Designing an antibody Fv against Clostridium sigma-70

The target is RNA polymerase subunit sigma-70 from Clostridium: MCAKTELLNYKNYLTEKKILLMELEYYKNDIDSIGTVNYSERVQTSGISDKTANNMFIKDKKLLEIERKINLIDFKINKIKTMLEVLSEDERTVINLLYFSESQLSTTSACMKVGMSRATFYRVKGKALKKLDRFLN

The starting antibody Fv, numbered sequentially along each chain, is: VH: EVQLVESGGGLVQPDGSLRLSCAVSGYTYIRVYPWNWIRQAPGKGLEWVASVQTDGSTYYNPSVKGRITISRDDSKNTFYLQMNSLRAEDTAVYYCARFNTDLPSSRFDVWGQGTLVTVSS VL: DIQLTQSPSSLSASVGDRVTITCRASQSILNSWADELNWYQQKPGKAPKLLIYAAIMLRSGVPSRFSGSGSGTDFTLTISSLQPEDFATYYCQQSYSTPYTFGQGTKVEIK

Modelled complex:
Amino acid sequence: MCAKTELLNYKNYLTEKKILLMELEYYKNDIDSIGTVNYSERVQTSGISDKTANNMFIKDKKLLEIERKINLIDFKINKIKTMLEVLSEDERTVINLLYFSESQLSTTSACMKVGMSRATFYRVKGKALKKLDRFLN
Amino acid sequence: EVQLVESGGGLVQPDGSLRLSCAVSGYTYIRVYPWNWIRQAPGKGLEWVASVQTDGSTYYNPSVKGRITISRDDSKNTFYLQMNSLRAEDTAVYYCARFNTDLPSSRFDVWGQGTLVTVSS
Amino acid sequence: DIQLTQSPSSLSASVGDRVTITCRASQSILNSWADELNWYQQKPGKAPKLLIYAAIMLRSGVPSRFSGSGSGTDFTLTISSLQPEDFATYYCQQSYSTPYTFGQGTKVEIK
Repeated sequence: MCAKTELLNYKNYLTEKKILLMELEYYKNDIDSIGTVNYSERVQTSGISDKTANNMFIKDKKLLEIERKINLIDFKINKIKTMLEVLSEDERTVINLLYFSESQLSTTSACMKVGMSRATFYRVKGKALKKLDRFLN
Repeated sequence: EVQLVESGGGLVQPDGSLRLSCAVSGYTYIRVYPWNWIRQAPGKGLEWVASVQTDGSTYYNPSVKGRITISRDDSKNTFYLQMNSLRAEDTAVYYCARFNTDLPSSRFDVWGQGTLVTVSS
Repeated sequence: DIQLTQSPSSLSASVGDRVTITCRASQSILNSWADELNWYQQKPGKAPKLLIYAAIMLRSGVPSRFSGSGSGTDFTLTISSLQPEDFATYYCQQSYSTPYTFGQGTKVEIK
């Protein structure tokens, strides 16, 4: 995978992490809600049914799976952040404008912001991507 | 289209207590972002008060540490500021804000309209 | 703690003027890949509004007459042609380390 592709994937990694965090919270609340209500009523009467215990095992496995996926996404995000440390100041500025901007910038607008000619802008971009390629399979 | 609405402000006596609420609506859940309280005394600048992170960690401005607690209730999509031992210098408009931590920097990208807390003399 | 000092504290300008506001940090706020410096606009009775993040990045929906520059400790907000709606107070803010801090503000008034 080349550096350009991995940088373009950054936004997708952020979105995937947000979705996984929402799923994690949903399943944590479902487990906590069952435990809170059922256990306070059942402390006076009897133990936990086999269906309740089996549902808790299934939900525990789901939570572990979600947590593994979050850890993998965090690794990918942190790898991108760490790779960016090899860039010079001009290279970081160009990469941030191209890949991490909230709005789409034209090349002309980006060049004006950094005070670069178009030729210099593309040369700095190319140099940055080449440096980052060394850290990718 | 994320919206933040503060409530719970008002007049309180010195050394009193107050709890502010920030209800979050739109297409987001409060666990996805860090959330913050920022205050502004009348005619003064902005002062960061407290933050709650996605993992539940909390951070406080030293000026309020020990008197103020930030918390969140993910099931209600709401977070809170519990203020105790209130002083006249705590009189301010209190804003809640979303802390966007996406690259390249962290920024307060969504704000509520604020709620006024007045600590009477 | 990181102190942010804005200059000037206030200014008077006419519509169409180029306005420049500076912010100086007491230490570098450049992280491994960007400056943790943001600019906000606040009108009386309203919440602050994010204009610029990472020193140079324009927030979506903010007019292109606003621009940010600088790195490390010295930062500048520029309004290339002041409009009537731009009369407000402007704050810089750092997200490099807690406690997060704001500059004291720069009030831009009509001349």

Every structure described here, and every gain, loss or lack of change, is estimated by computation rather than measured.

What happens with P to T at heavy-chain position 104? The swap is predicted to weaken binding greatly. In the starting design, which serves as the first parent, this CDR-H3 proline rests against target N96. With threonine, the complex can no longer be modelled reliably. Proline restricts the backbone, so it may be holding the loop in a shape that fits the target. The parent keeps P104.

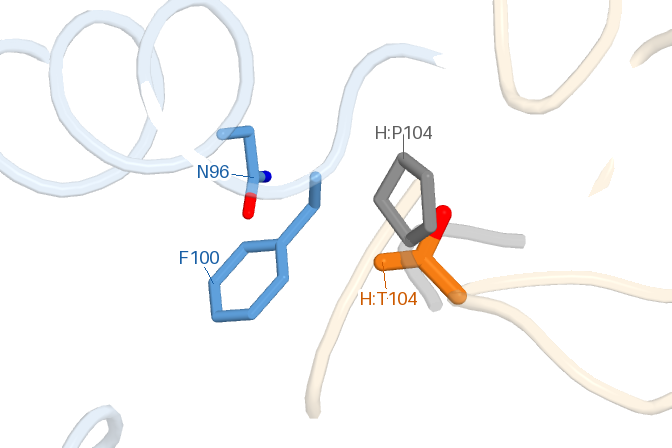
P to T at heavy-chain position 104, with the old side chain in gray, the new one in orange and target N96 and F100 in blue. These views use one predicted model apiece and draw its polar contacts as dashes; the text follows the consensus of the predictions, so the two can differ.

How does P to R at heavy-chain position 104 fare? It brings a large predicted loss and is set aside. The compact ring beside target N96 becomes a long, flexible, charged side chain, and no dependable binding arrangement emerges. That two such different replacements both do badly suggests a need for proline's shape or rigidity.

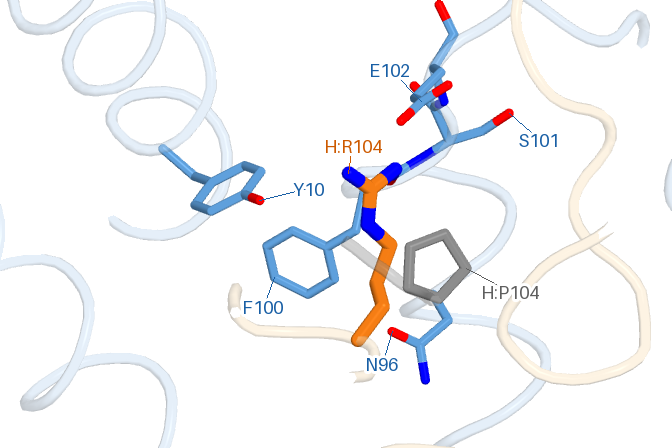
P to R at heavy-chain position 104, shown with target Y10, N96, F100, S101 and E102.

What about L to R at heavy-chain position 103? This is predicted to be severely damaging, so leucine stays. The parent's L103 nestles against target Y10, K81 and F100, while its backbone forms a hydrogen bond to Y10. The candidate's contacts are too uncertain to describe, but a site lined by aromatic rings and a lysine is probably a poor home for another positive charge.

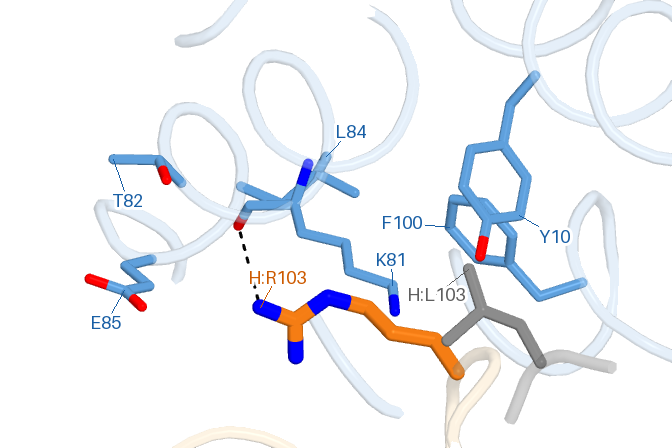
L to R at heavy-chain position 103, among target Y10, K81, L84, E85 and F100.

Does R to T at heavy-chain position 31 make a difference? It is predicted to be tolerated, with no real advantage, and the parent is retained. This CDR-H1 arginine forms a salt bridge with target E25 but also lies near the positive target K28. Threonine simply sits against E25. Giving up an attraction and a repulsion together may leave the balance much as it was.

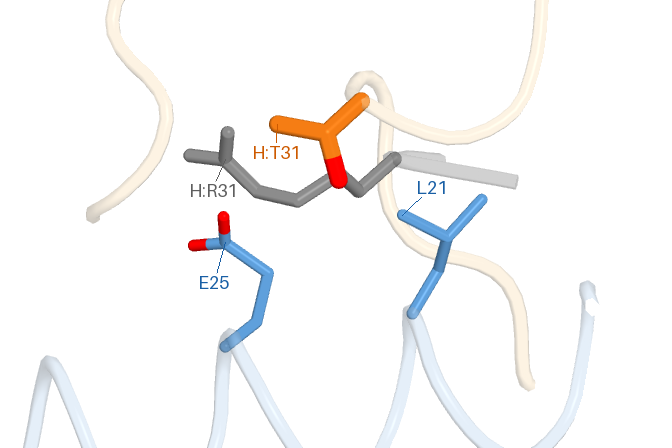
R to T at heavy-chain position 31, beside target L21 and E25.

What follows from Y to N at light-chain position 53? Predicted binding stays about the same, and the swap is not adopted. The framework tyrosine lies against target E102 and hydrogen-bonds to its backbone, whereas the shorter asparagine makes no lasting contact. The salt bridge from heavy-chain R107 to target E102 also disappears. These particular interactions appear to contribute little overall.

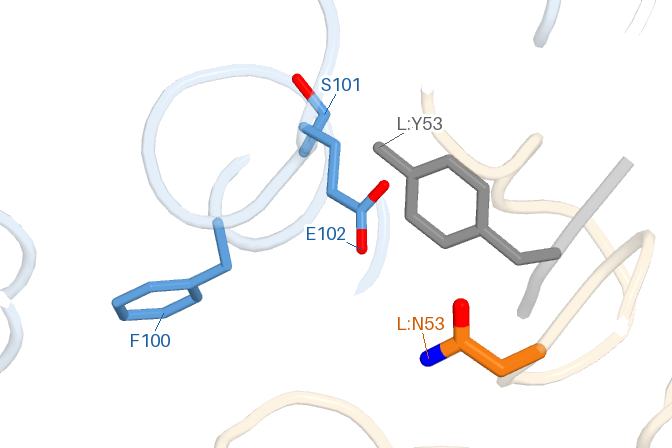
Y to N at light-chain position 53, with target F100, S101 and E102.

What if Y to F at heavy-chain position 33 is paired with Y to F at light-chain position 53? The pair is predicted to be neutral, leaving the parent in place. Each swap removes a hydroxyl group. Heavy-chain Y33 touches and hydrogen-bonds to target K18, while F33 has no consistent partner. Light-chain F53 still leans on target E102 but loses the hydrogen bond. Neither bond seems essential in this parent.

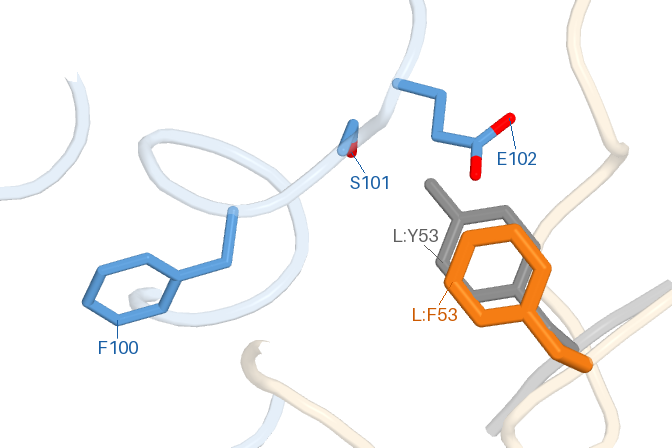
Y to F at light-chain position 53, with target F100, S101 and E102.

How does a candidate with Y to V at heavy-chain position 29 and R to P at heavy-chain position 107 compare? It is predicted to weaken binding and is dropped. In the parent, Y29 contacts target M22 and R107 pairs with target E102; the candidate cannot be placed on the target with confidence. Valine may be too short, or proline may distort CDR-H3, but the two effects cannot be separated.

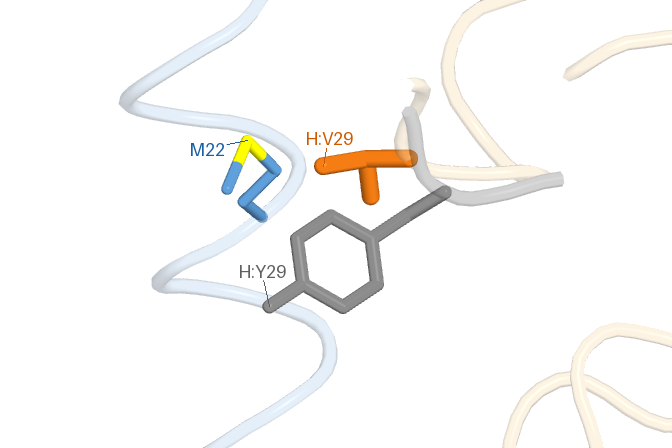
Y to V at heavy-chain position 29, near target M22, with the candidate laid onto the parent's pose.

What does L to I at heavy-chain position 103 do? The result is a predicted loss, and leucine is kept. Its contacts with target Y10, K81 and F100 give way to an uncertain binding arrangement. Isoleucine is the same size and similarly hydrophobic, but it branches closer to the backbone, which suggests that this site is sensitive to shape.

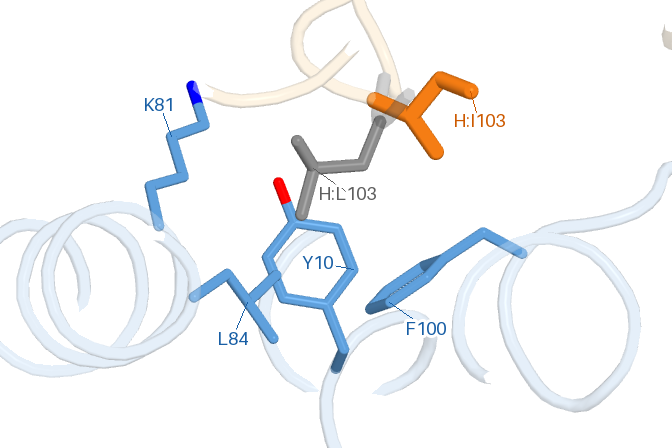
L to I at heavy-chain position 103, among target Y10, K81, L84 and F100.

And D to E at heavy-chain position 102? This swap is predicted to strengthen binding. The CDR-H3 aspartate rests against target L14. Glutamate preserves that contact and adds a salt bridge to target K18, probably because its extra methylene group carries the same negative charge within reach of the lysine. The candidate becomes the parent, and heavy-chain E102 is carried forward.

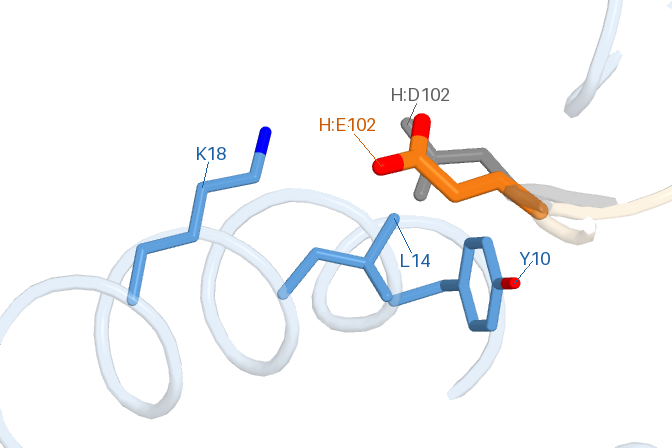
D to E at heavy-chain position 102, alongside target Y10, L14 and K18.

What comes of Y to F at heavy-chain position 29 together with Y to G at heavy-chain position 33? A large predicted loss follows, and neither swap is kept. In the current parent, Y29 lies against target L21 and E25 and hydrogen-bonds to E25, while Y33 hydrogen-bonds to target K18. The candidate yields no trustworthy complex. Since phenylalanine is tolerated at position 33 in an earlier candidate, losing the whole ring and loosening the backbone may be the problem, although the missing hydroxyl at position 29 could also matter.

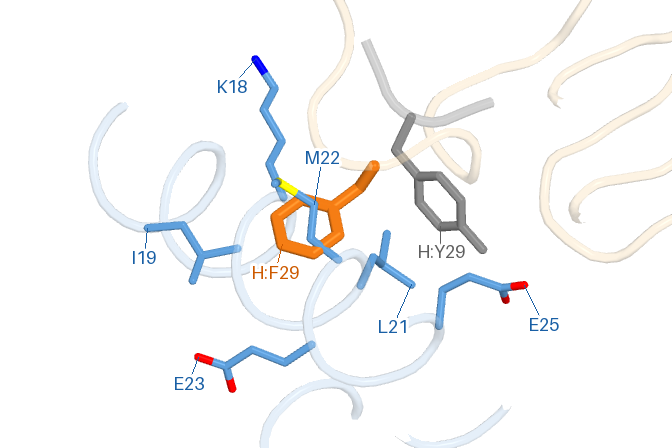
Y to F at heavy-chain position 29, with the candidate laid onto the parent's pose near target K18, L21, M22 and E25.

How does L to I at heavy-chain position 103 behave with glutamate now next to it? It is again predicted to be damaging, and the parent stands. This time the contacts can be compared: both residues touch target Y10, K81, L84 and F100, and both make the backbone hydrogen bond to Y10. The contacts therefore do not explain the loss, which may reflect a subtler difference in fit.

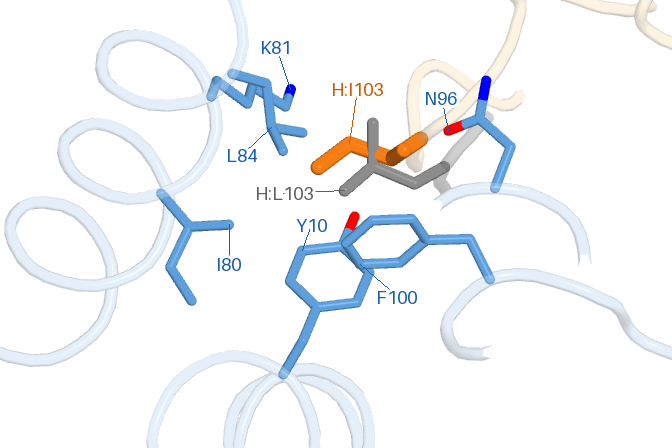
L to I at heavy-chain position 103, surrounded by target Y10, I80, K81, L84, N96 and F100.

What is the effect of L to F at heavy-chain position 103 with Y to R at light-chain position 53? Together they are predicted to weaken binding, so both are left behind. Phenylalanine keeps all of leucine's partners. Light-chain R53 hydrogen-bonds to the backbone of target F100, replacing the tyrosine's contacts with target E102. Elsewhere, light-chain M57 trades target L97 for F100, light-chain L30 leaves target E89, and heavy-chain R107 loses its salt bridge. The larger ring, the new charge or both could be behind this rearrangement.

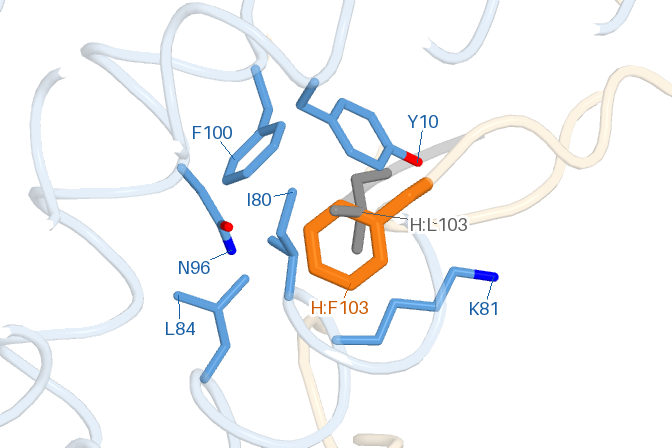
L to F at heavy-chain position 103, surrounded by target Y10, I80, K81, L84, N96 and F100.

What happens when T to Q at heavy-chain position 101 accompanies S to G at light-chain position 32? The combination is predicted to be advantageous, and both swaps pass into the new parent. Heavy-chain position 101 only grazes target K81, before and after. In CDR-L1, S32 rests on target E85 and makes a backbone hydrogen bond to target R92, whereas G32 merely brushes target L84 and E85. Nearby, light-chain L30 moves from target E89 to R92, and light-chain W33 gains contact with E85. Heavy-chain D74 also comes near the like-charged target E25. Glycine may let the loop settle differently, but the contacts offer no clear explanation, and neither swap can be credited alone.

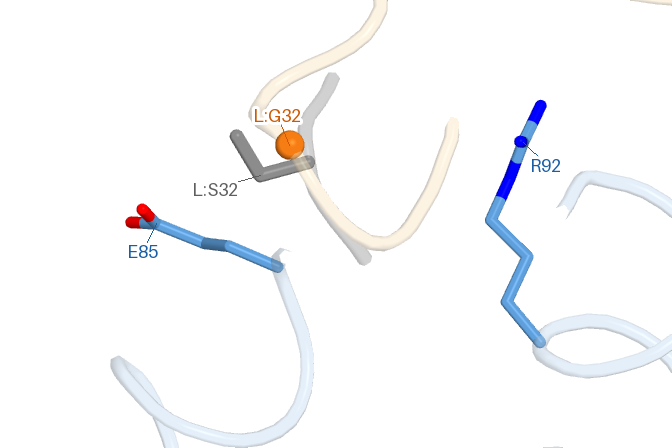
S to G at light-chain position 32, beside target E85 and R92.

How about Y to W at heavy-chain position 33 with L to E at heavy-chain position 103? The predicted loss is large, and the parent is unchanged. Before the swaps, Y33 hydrogen-bonds to target K18 and L103 sits among target Y10, K81, L84 and F100. Afterwards, the antibody's placement is uncertain. Putting a carboxylate in that largely nonpolar site is probably costly, although the bulkier tryptophan may contribute.

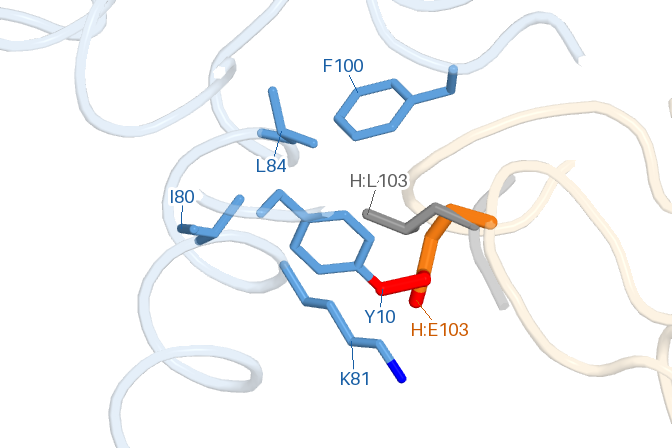
L to E at heavy-chain position 103, among target Y10, I80, K81, L84 and F100.

What does R to M at heavy-chain position 31 bring? It gives a predicted gain and is kept. Arginine's salt bridge to target E25 goes, as does the positive charge close to target K28. Methionine instead lies along target L21, M22 and E25, and heavy-chain Y33 regains its packing against target K18. Threonine also removes the charge, but in the starting design it reaches only E25 and is neutral. The benefit thus seems to come from methionine's longer nonpolar reach across the helix.

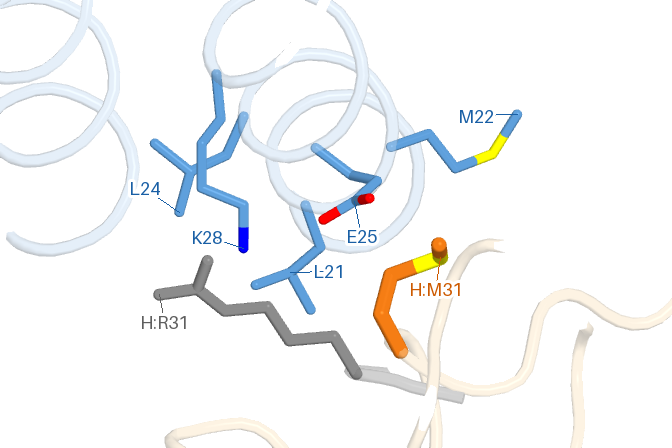
R to M at heavy-chain position 31, alongside target L21, M22, L24, E25 and K28.

This last candidate is the best design overall, with a large predicted gain over the start. It carries R to M at position 31, T to Q at position 101 and D to E at position 102 in the heavy chain, and S to G at position 32 in the light chain.

Its sequence is: VH: EVQLVESGGGLVQPDGSLRLSCAVSGYTYIMVYPWNWIRQAPGKGLEWVASVQTDGSTYYNPSVKGRITISRDDSKNTFYLQMNSLRAEDTAVYYCARFNQELPSSRFDVWGQGTLVTVSS VL: DIQLTQSPSSLSASVGDRVTITCRASQSILNGWADELNWYQQKPGKAPKLLIYAAIMLRSGVPSRFSGSGSGTDFTLTISSLQPEDFATYYCQQSYSTPYTFGQGTKVEIK

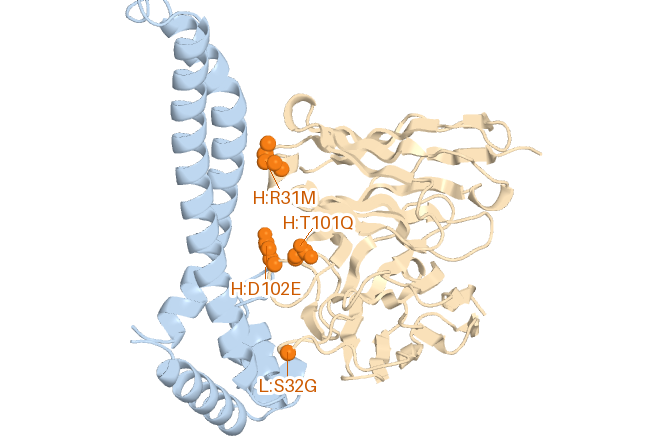
The whole final complex, with the target in pale blue, the antibody in pale orange and the side chains that differ from the start as orange spheres.

The predictions favor a binder anchored by CDR-H3. Heavy-chain position 103 is best served by leucine, fitted among target Y10, K81, L84 and F100, and heavy-chain position 104 by proline against target N96. At heavy-chain position 102, glutamate offers an acid long enough to reach target K18. In CDR-H1, the predictions favor methionine's long nonpolar side chain at position 31, against target L21, M22 and E25, and accept tyrosine or phenylalanine at position 33. Keeping heavy-chain Y29 is prudent, although it is only ever changed alongside another residue.

Light-chain G32 and heavy-chain Q101 are favored as a pair. Light-chain L30, W33, I56 and M57 cover the target surface around L84, R92, T93, N96 and L97 in the final model, but their individual importance is untested. Light-chain position 53 appears more forgiving, since asparagine and phenylalanine both occur in neutral candidates.

The changes to avoid, according to the predictions, are replacing heavy-chain P104 and introducing a charge or different branching at heavy-chain position 103. Glycine at heavy-chain position 33, phenylalanine at 103 and proline at 107 also call for caution, though the evidence against each comes only from paired swaps.